# Side-chain replacements in a minibinder against a HigA-family antidote protein

The target was a HigA-family addiction module antidote protein from Gammaproteobacteria.

Target sequence: MAMYNPPHPGEVIKEDILKPLGLSVAEAAQHLGVNKEILFHLLNEECALTPEMAYRLSLVFKPSSESWLRQQAAYDIWQIKQHASEIHVIPLNKYAHLNLKQPSHELRHG

Starting binder sequence: MEINKKILKKLRKKGDYLLAYYFRKFLEVLESDKDEAKKLLESAIIEYTYIMADDADKEFGKEVIERMIKLLKELQ

A model of the two together, with the target as the first chain:
Amino acid sequence: MAMYNPPHPGEVIKEDILKPLGLSVAEAAQHLGVNKEILFHLLNEECALTPEMAYRLSLVFKPSSESWLRQQAAYDIWQIKQHASEIHVIPLNKYAHLNLKQPSHELRHG
Amino acid sequence: MEINKKILKKLRKKGDYLLAYYFRKFLEVLESDKDEAKKLLESAIIEYTYIMADDADKEFGKEVIERMIKLLKELQ
């Protein structure tokens, strides 16, 4: 079971952290130790939440860096899934019966 | 309404912001789009299992240690 239409982390920060706390973008940027423009772009969903920003968020707010990165990953996967018909792969079960015992040791060993 | 506001406030205070997001979105669509509300509930359940796993990992680790201590004490 996968997350349904997960939000970009920027929406969560804006709507569920900054607004309820009454923090401006400038005040939040000061607490996070980042440039206001960098935070503004994240809040407008114009860039991905980076591991460094996730760590800064974890120091200022309660959720872990891993939680923030999981949120970004869920968003990214959902965006990809909206175009799943364009994703072409060869599942390994189609190759489960193939015997690929051809020796190619010159490239692997030497 | 007032119960829902208290739930949102408690979730945000605990730092459960993604669960707070899904609960809020669920409330926004509940009366207008029941199918979307069900999908949002499913997502809230998924997020809750992540929250429980984090808490359960802490609680489970504690329970394992307590059981090891108990088993050692029963080896008399």

All structures and binding outcomes described here were predicted by computation, not measured.

## Y22W/R24N/I46W

Relative to the starting design, Y22W/R24N/I46W seemed to leave predicted complex formation about the same. On binder helix 2, Trp22 traded a hydrogen bond to the target's Tyr4 backbone for packing against Pro6 and Pro7, while Asn24 gave up the salt bridge to target Asp16. Gains and losses may have cancelled, and the starting design remained the running best.

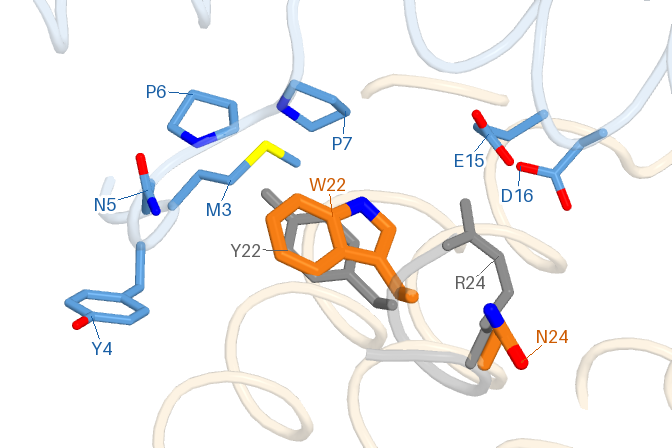
Y22W and R24N, with old side chains gray, new ones orange and target residues, including Tyr4, Pro7 and Asp16, blue. These views use one predicted model apiece and draw its polar contacts as dashes; only those that persist from model to model count as bonds in the text.

## Y22I/E42N/A44M

Y22I/E42N/A44M greatly strengthened the predicted interaction and became the running best. Binder Ile22 kept the contact with target Met3 but lost the backbone hydrogen bond, while binder Lys39 gained a hydrogen bond to target Tyr4. Positions 42 and 44 on helix 3 made no stable target contact, suggesting that the smaller side chain at 22 let the binder seat better.

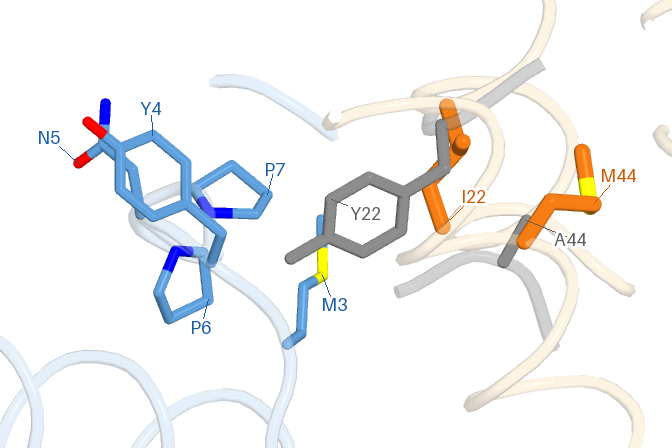
Y22I and A44M, shown with target Met3 through Pro7.

## K14A/A20I/Y21I

Versus the running best, K14A/A20I/Y21I was predicted to bind far worse, and no reliable complex emerged. Binder Tyr21 had covered target Met3, Pro7, Glu11 and Val12. Isoleucine may have been unable to span that patch, and binder Ile20 may have crowded target Asp16.

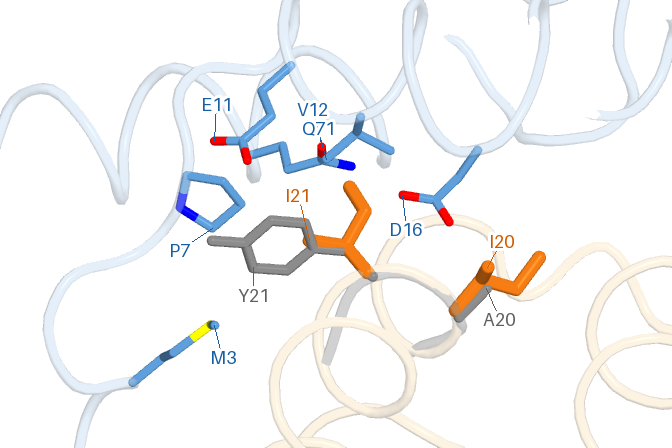
Y21I and A20I laid onto the earlier design's pose, with target Pro7, Val12 and Asp16.

## Y17E/L18F/Y21A

By the model's reckoning, Y17E/L18F/Y21A was a much weaker binder than the running best. On binder helix 2, Glu17 lost tyrosine's contact with target Trp68, and Ala21 only grazed the surface. Binder Phe18 reached target Val12, Pro63 and Trp68, but apparently could not compensate for two lost rings.

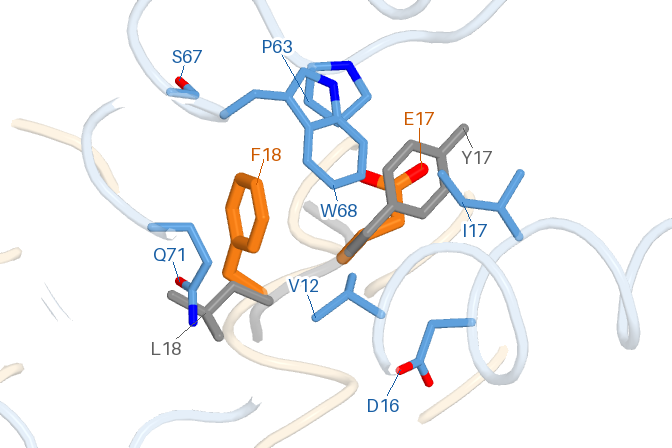
Y17E and L18F, with target Ile17, Pro63, Trp68 and Gln71.

## R12K/N42M/Y50F

In terms of predicted binding, R12K/N42M/Y50F was a large step backward, and the candidate could not be placed with confidence. Arg12 on binder helix 1 had paired with target Asp16 and rested against Pro20. Lysine preserved the charge, but perhaps not the reach or hydrogen-bonding geometry.

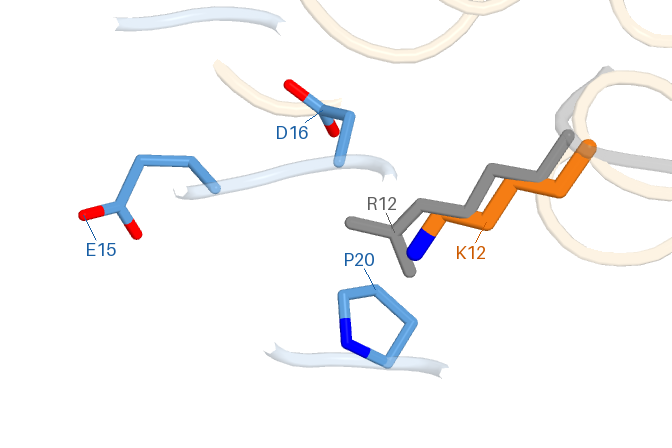
R12K, with target Glu15, Asp16 and Pro20.

## Y17E/S43L/E47W

Owing to Y17E/S43L/E47W, the modelled complex weakened sharply and its arrangement became uncertain. Binder Tyr17 had lain against target Ile17, Pro63 and Trp68, a nonpolar patch probably ill suited to a carboxylate. Larger side chains at binder positions 43 and 47 may also have crowded target Met3.

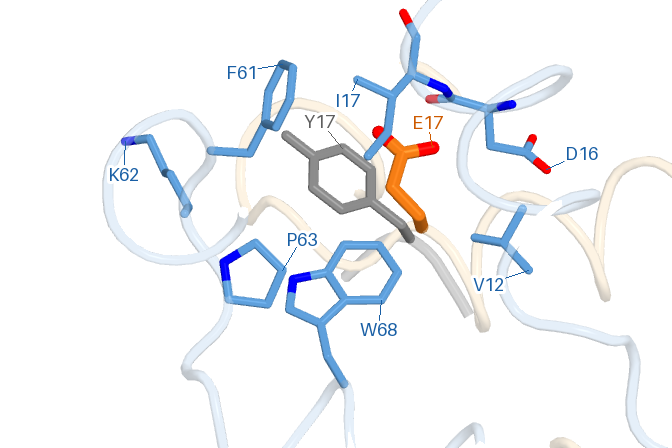
Y17E laid onto the earlier design's pose, with target Ile17, Pro63 and Trp68.

## Y21R/S43Q/Y50V

Relative to the running best, Y21R/S43Q/Y50V seemed to disfavor complex formation in the prediction. Binder Arg21 retained target Pro7 and Val12 and formed a salt bridge with Glu11, but lost Met3. Binder Gln43 still met target Met3, whereas Val50 had no stable partner. The new charge pair apparently did not repay the lost aromatic surface.

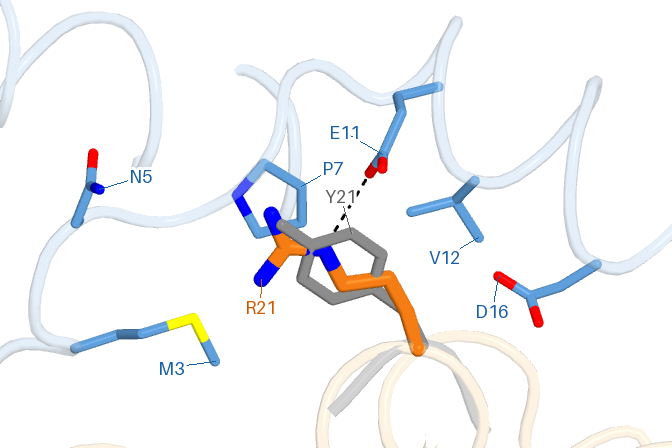
Y21R, with target Met3, Pro7, Glu11 and Val12.

## R12W/Y17R/L18T

R12W/Y17R/L18T greatly weakened the predicted interaction, leaving no dependable binding mode. The replacements removed the binder's Arg12 salt bridge to target Asp16, put a charge where Tyr17 had faced nonpolar residues, and shortened the side chain that had met target Pro7 and Gln71. Any of these could have contributed.

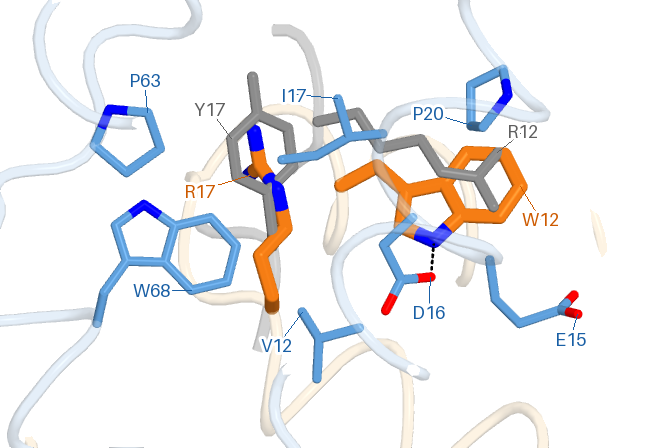
Y17R and R12W, with target Asp16, Pro20, Pro63 and Trp68.

## K14R/I22Y/K25D

Versus the running best, K14R/I22Y/K25D was computed to bind far worse. Restoring binder Tyr22 added contact with target Pro7, but the hydrogen bond from binder Lys39 to target Tyr4 disappeared. The ring may have undone the better seating, and binder Asp25, though without a stable contact, may have repelled target Glu11.

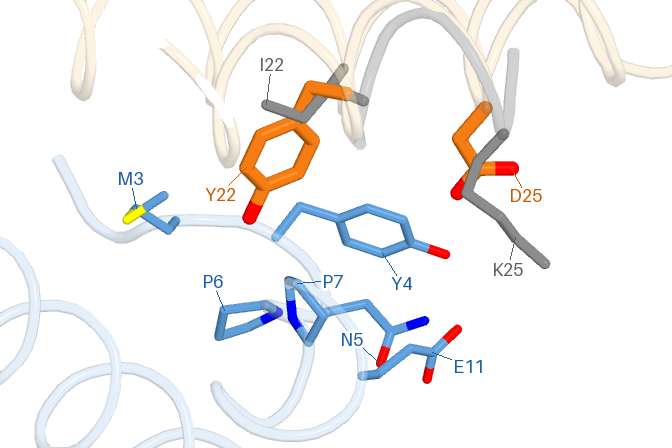
I22Y and K25D, with target Met3, Tyr4, Pro7 and Glu11.

## Y21F/M52P/A53E

By the model's reckoning, Y21F/M52P/A53E was a stronger binder, and it became the running best. Binder Phe21 still covered target Pro7, Glu11 and Val12, though no longer Met3, and binder Tyr17 gained target Phe61. A ring without a hydroxyl may have suited this largely nonpolar site. Binder loop residues 52 and 53 made no lasting target contact but could have acted indirectly.

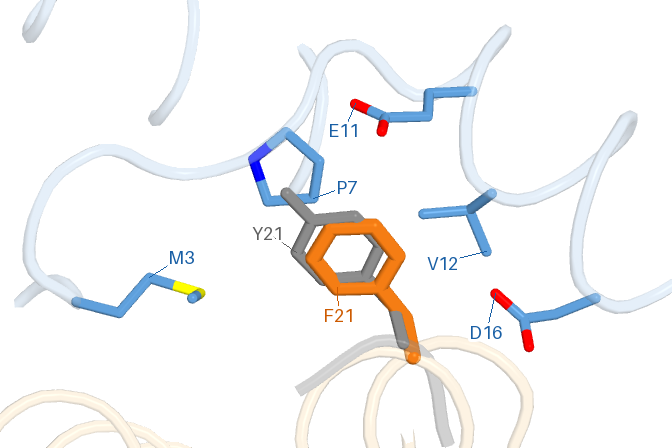
Y21F, with target Pro7, Glu11 and Val12.

## Y17F/F21L/Y50R

For predicted binding, Y17F/F21L/Y50R was a large step back from the new running best. Binder Phe17 left target Ile17 and Phe61 for Val12, Ser67 and Gln71, while Leu21 lost target Glu11. Binder Tyr50 had hydrogen-bonded to the target's Met1 backbone and lain against Arg70. Arg50 did neither, possibly through charge repulsion.

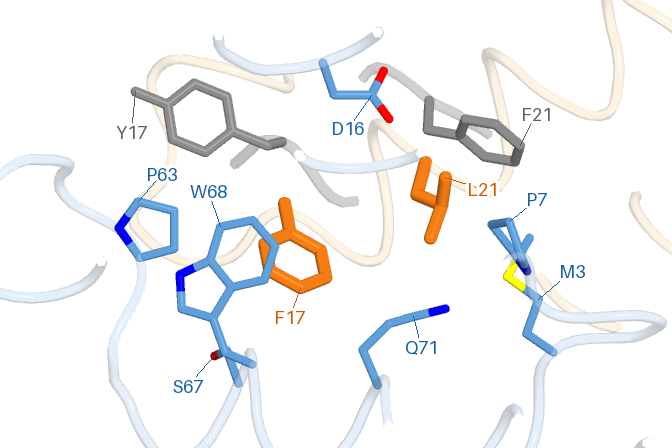
Y17F and F21L, with target Pro7, Pro63, Trp68 and Gln71.

## G15F/A20H/R24K

With G15F/A20H/R24K, the computed complex weakened greatly and had no trustworthy geometry. Binder Gly15, in a loop, had skimmed target Phe61 and Pro63, and Ala20 had skimmed target Asp16, so larger residues may not have fitted. Lys24 also replaced one of the binder's salt-bridging arginines.

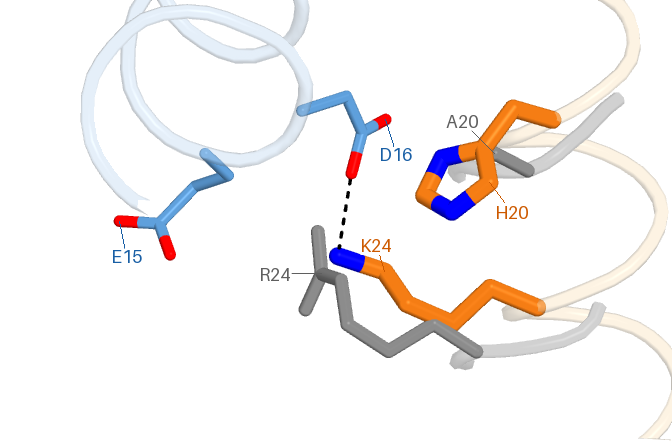
R24K and A20H, with target Glu15 and Asp16.

## R12S/A20V/Y50F

Relative to the running best, R12S/A20V/Y50F seemed to disfavor predicted complex formation strongly, and the binder's placement was unresolved. Its Ser12 could not form a salt bridge with target Asp16, and its Phe50 lacked a hydroxyl for the target's Met1 backbone. Losing both polar links was a plausible cause.

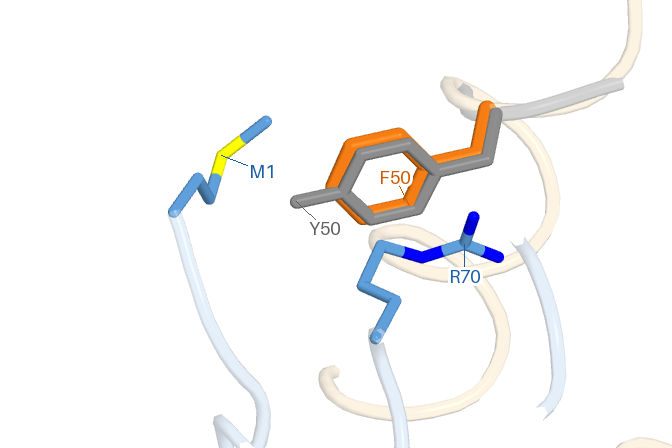
Y50F laid onto the earlier design's pose, with target Met1 and Arg70.

## L18D/F21Q/E47S

L18D/F21Q/E47S severely weakened the modelled interaction and yielded no convincing complex. Binder Leu18 and Phe21 had together covered target Pro7, Glu11, Val12 and Gln71. Their polar substitutes were probably costly to bury at the center of the interface.

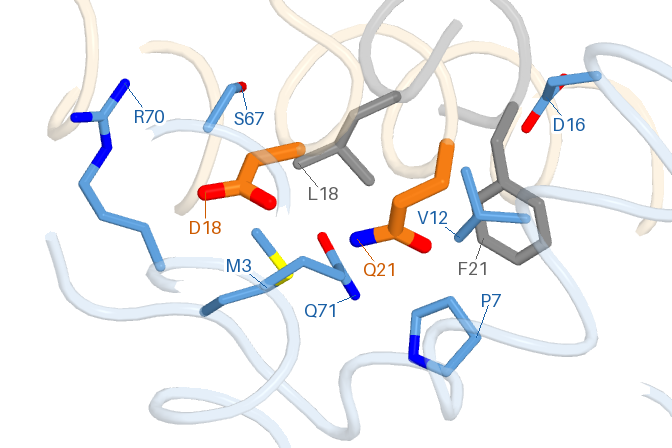
F21Q and L18D, with target Pro7, Val12 and Gln71.

## G15M/R24Y/Y50D

Versus the running best, G15M/R24Y/Y50D was expected to bind far worse, with no well-defined position on the target. The binder gained bulk at its loop glycine and lost both an arginine paired with target Asp16 and the ring against target Arg70. These effects could not be separated.

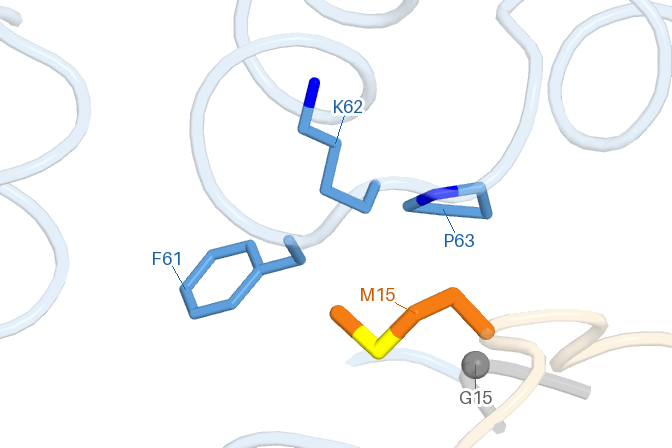
G15M, with target Phe61, Lys62 and Pro63.

## M1N/R12Y/I22Y

By the model's reckoning, M1N/R12Y/I22Y was a much weaker binder than the running best. Binder Tyr12 still met target Pro20 but offered Asp16 a hydrogen bond in place of a salt bridge. Binder Tyr22 again reached target Pro7, and Asn1 had no stable contact. The lost charge, the restored ring or both were probably responsible.

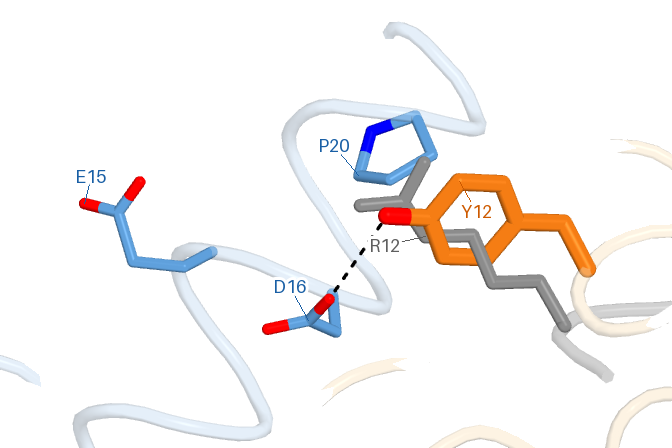
R12Y, with target Glu15, Asp16 and Pro20.

## A20G/T49D/Y50F

In terms of predicted binding, A20G/T49D/Y50F was a step backward. Binder Phe50 stayed against target Arg70 but lost the hydrogen bond to Met1, and binder Asp49 did not engage the target. The missing bond may have mattered, as may glycine's tendency to destabilize a helix.

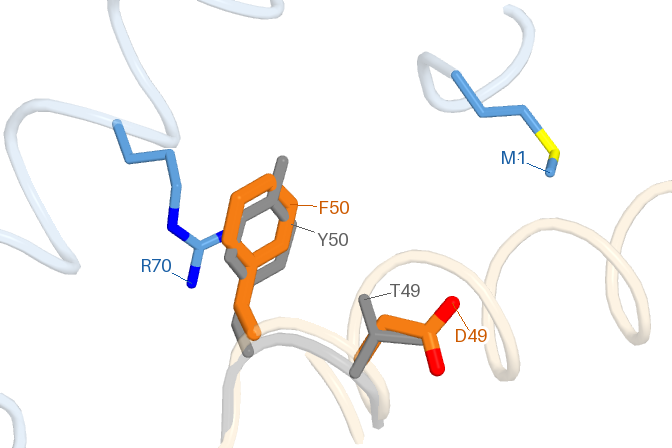
Y50F and T49D, with target Met1 and Arg70.

## Y21F/Y22I/E42N/A44M/M52P/A53E

The overall best design combined Y22I/E42N/A44M with Y21F/M52P/A53E. It was predicted to bind far better than the starting design, through a confidently modelled interface.

Final binder sequence: MEINKKILKKLRKKGDYLLAFIFRKFLEVLESDKDEAKKLLNSMIIEYTYIPEDDADKEFGKEVIERMIKLLKELQ

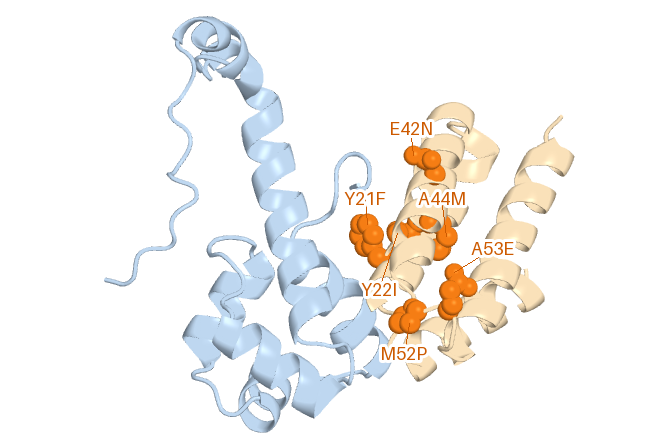
The final complex, with the target pale blue, the binder pale orange and side chains that differ from the start as orange spheres.

Because replacements always came in groups, preferences at single positions remained inferences. The predictions favored a hydrophobic face on binder helix 2: Tyr17 against target Ile17, Phe61, Pro63 and Trp68; Leu18 against target Pro7 and Gln71; an aromatic ring at 21, preferably phenylalanine, over target Pro7 and Val12; and isoleucine rather than tyrosine at 22, beside target Met3.

Around that core, they favored binder Arg12 paired with target Asp16, and binder Tyr50 linking the target's Met1 backbone and Arg70. Binder Arg24 also paired with Asp16, although one candidate lost it without net cost. Binder Lys39, Ser43 and Ile46 lined the target's N-terminal segment.

The predictions disfavored candidates with charged or small polar residues at binder positions 17 and 18, a nonaromatic residue at 21, added bulk at Gly15, or any tested replacement of Arg12, Ala20 or Tyr50. New salt bridges to target Glu11 did not rescue candidates that had given up aromatic packing.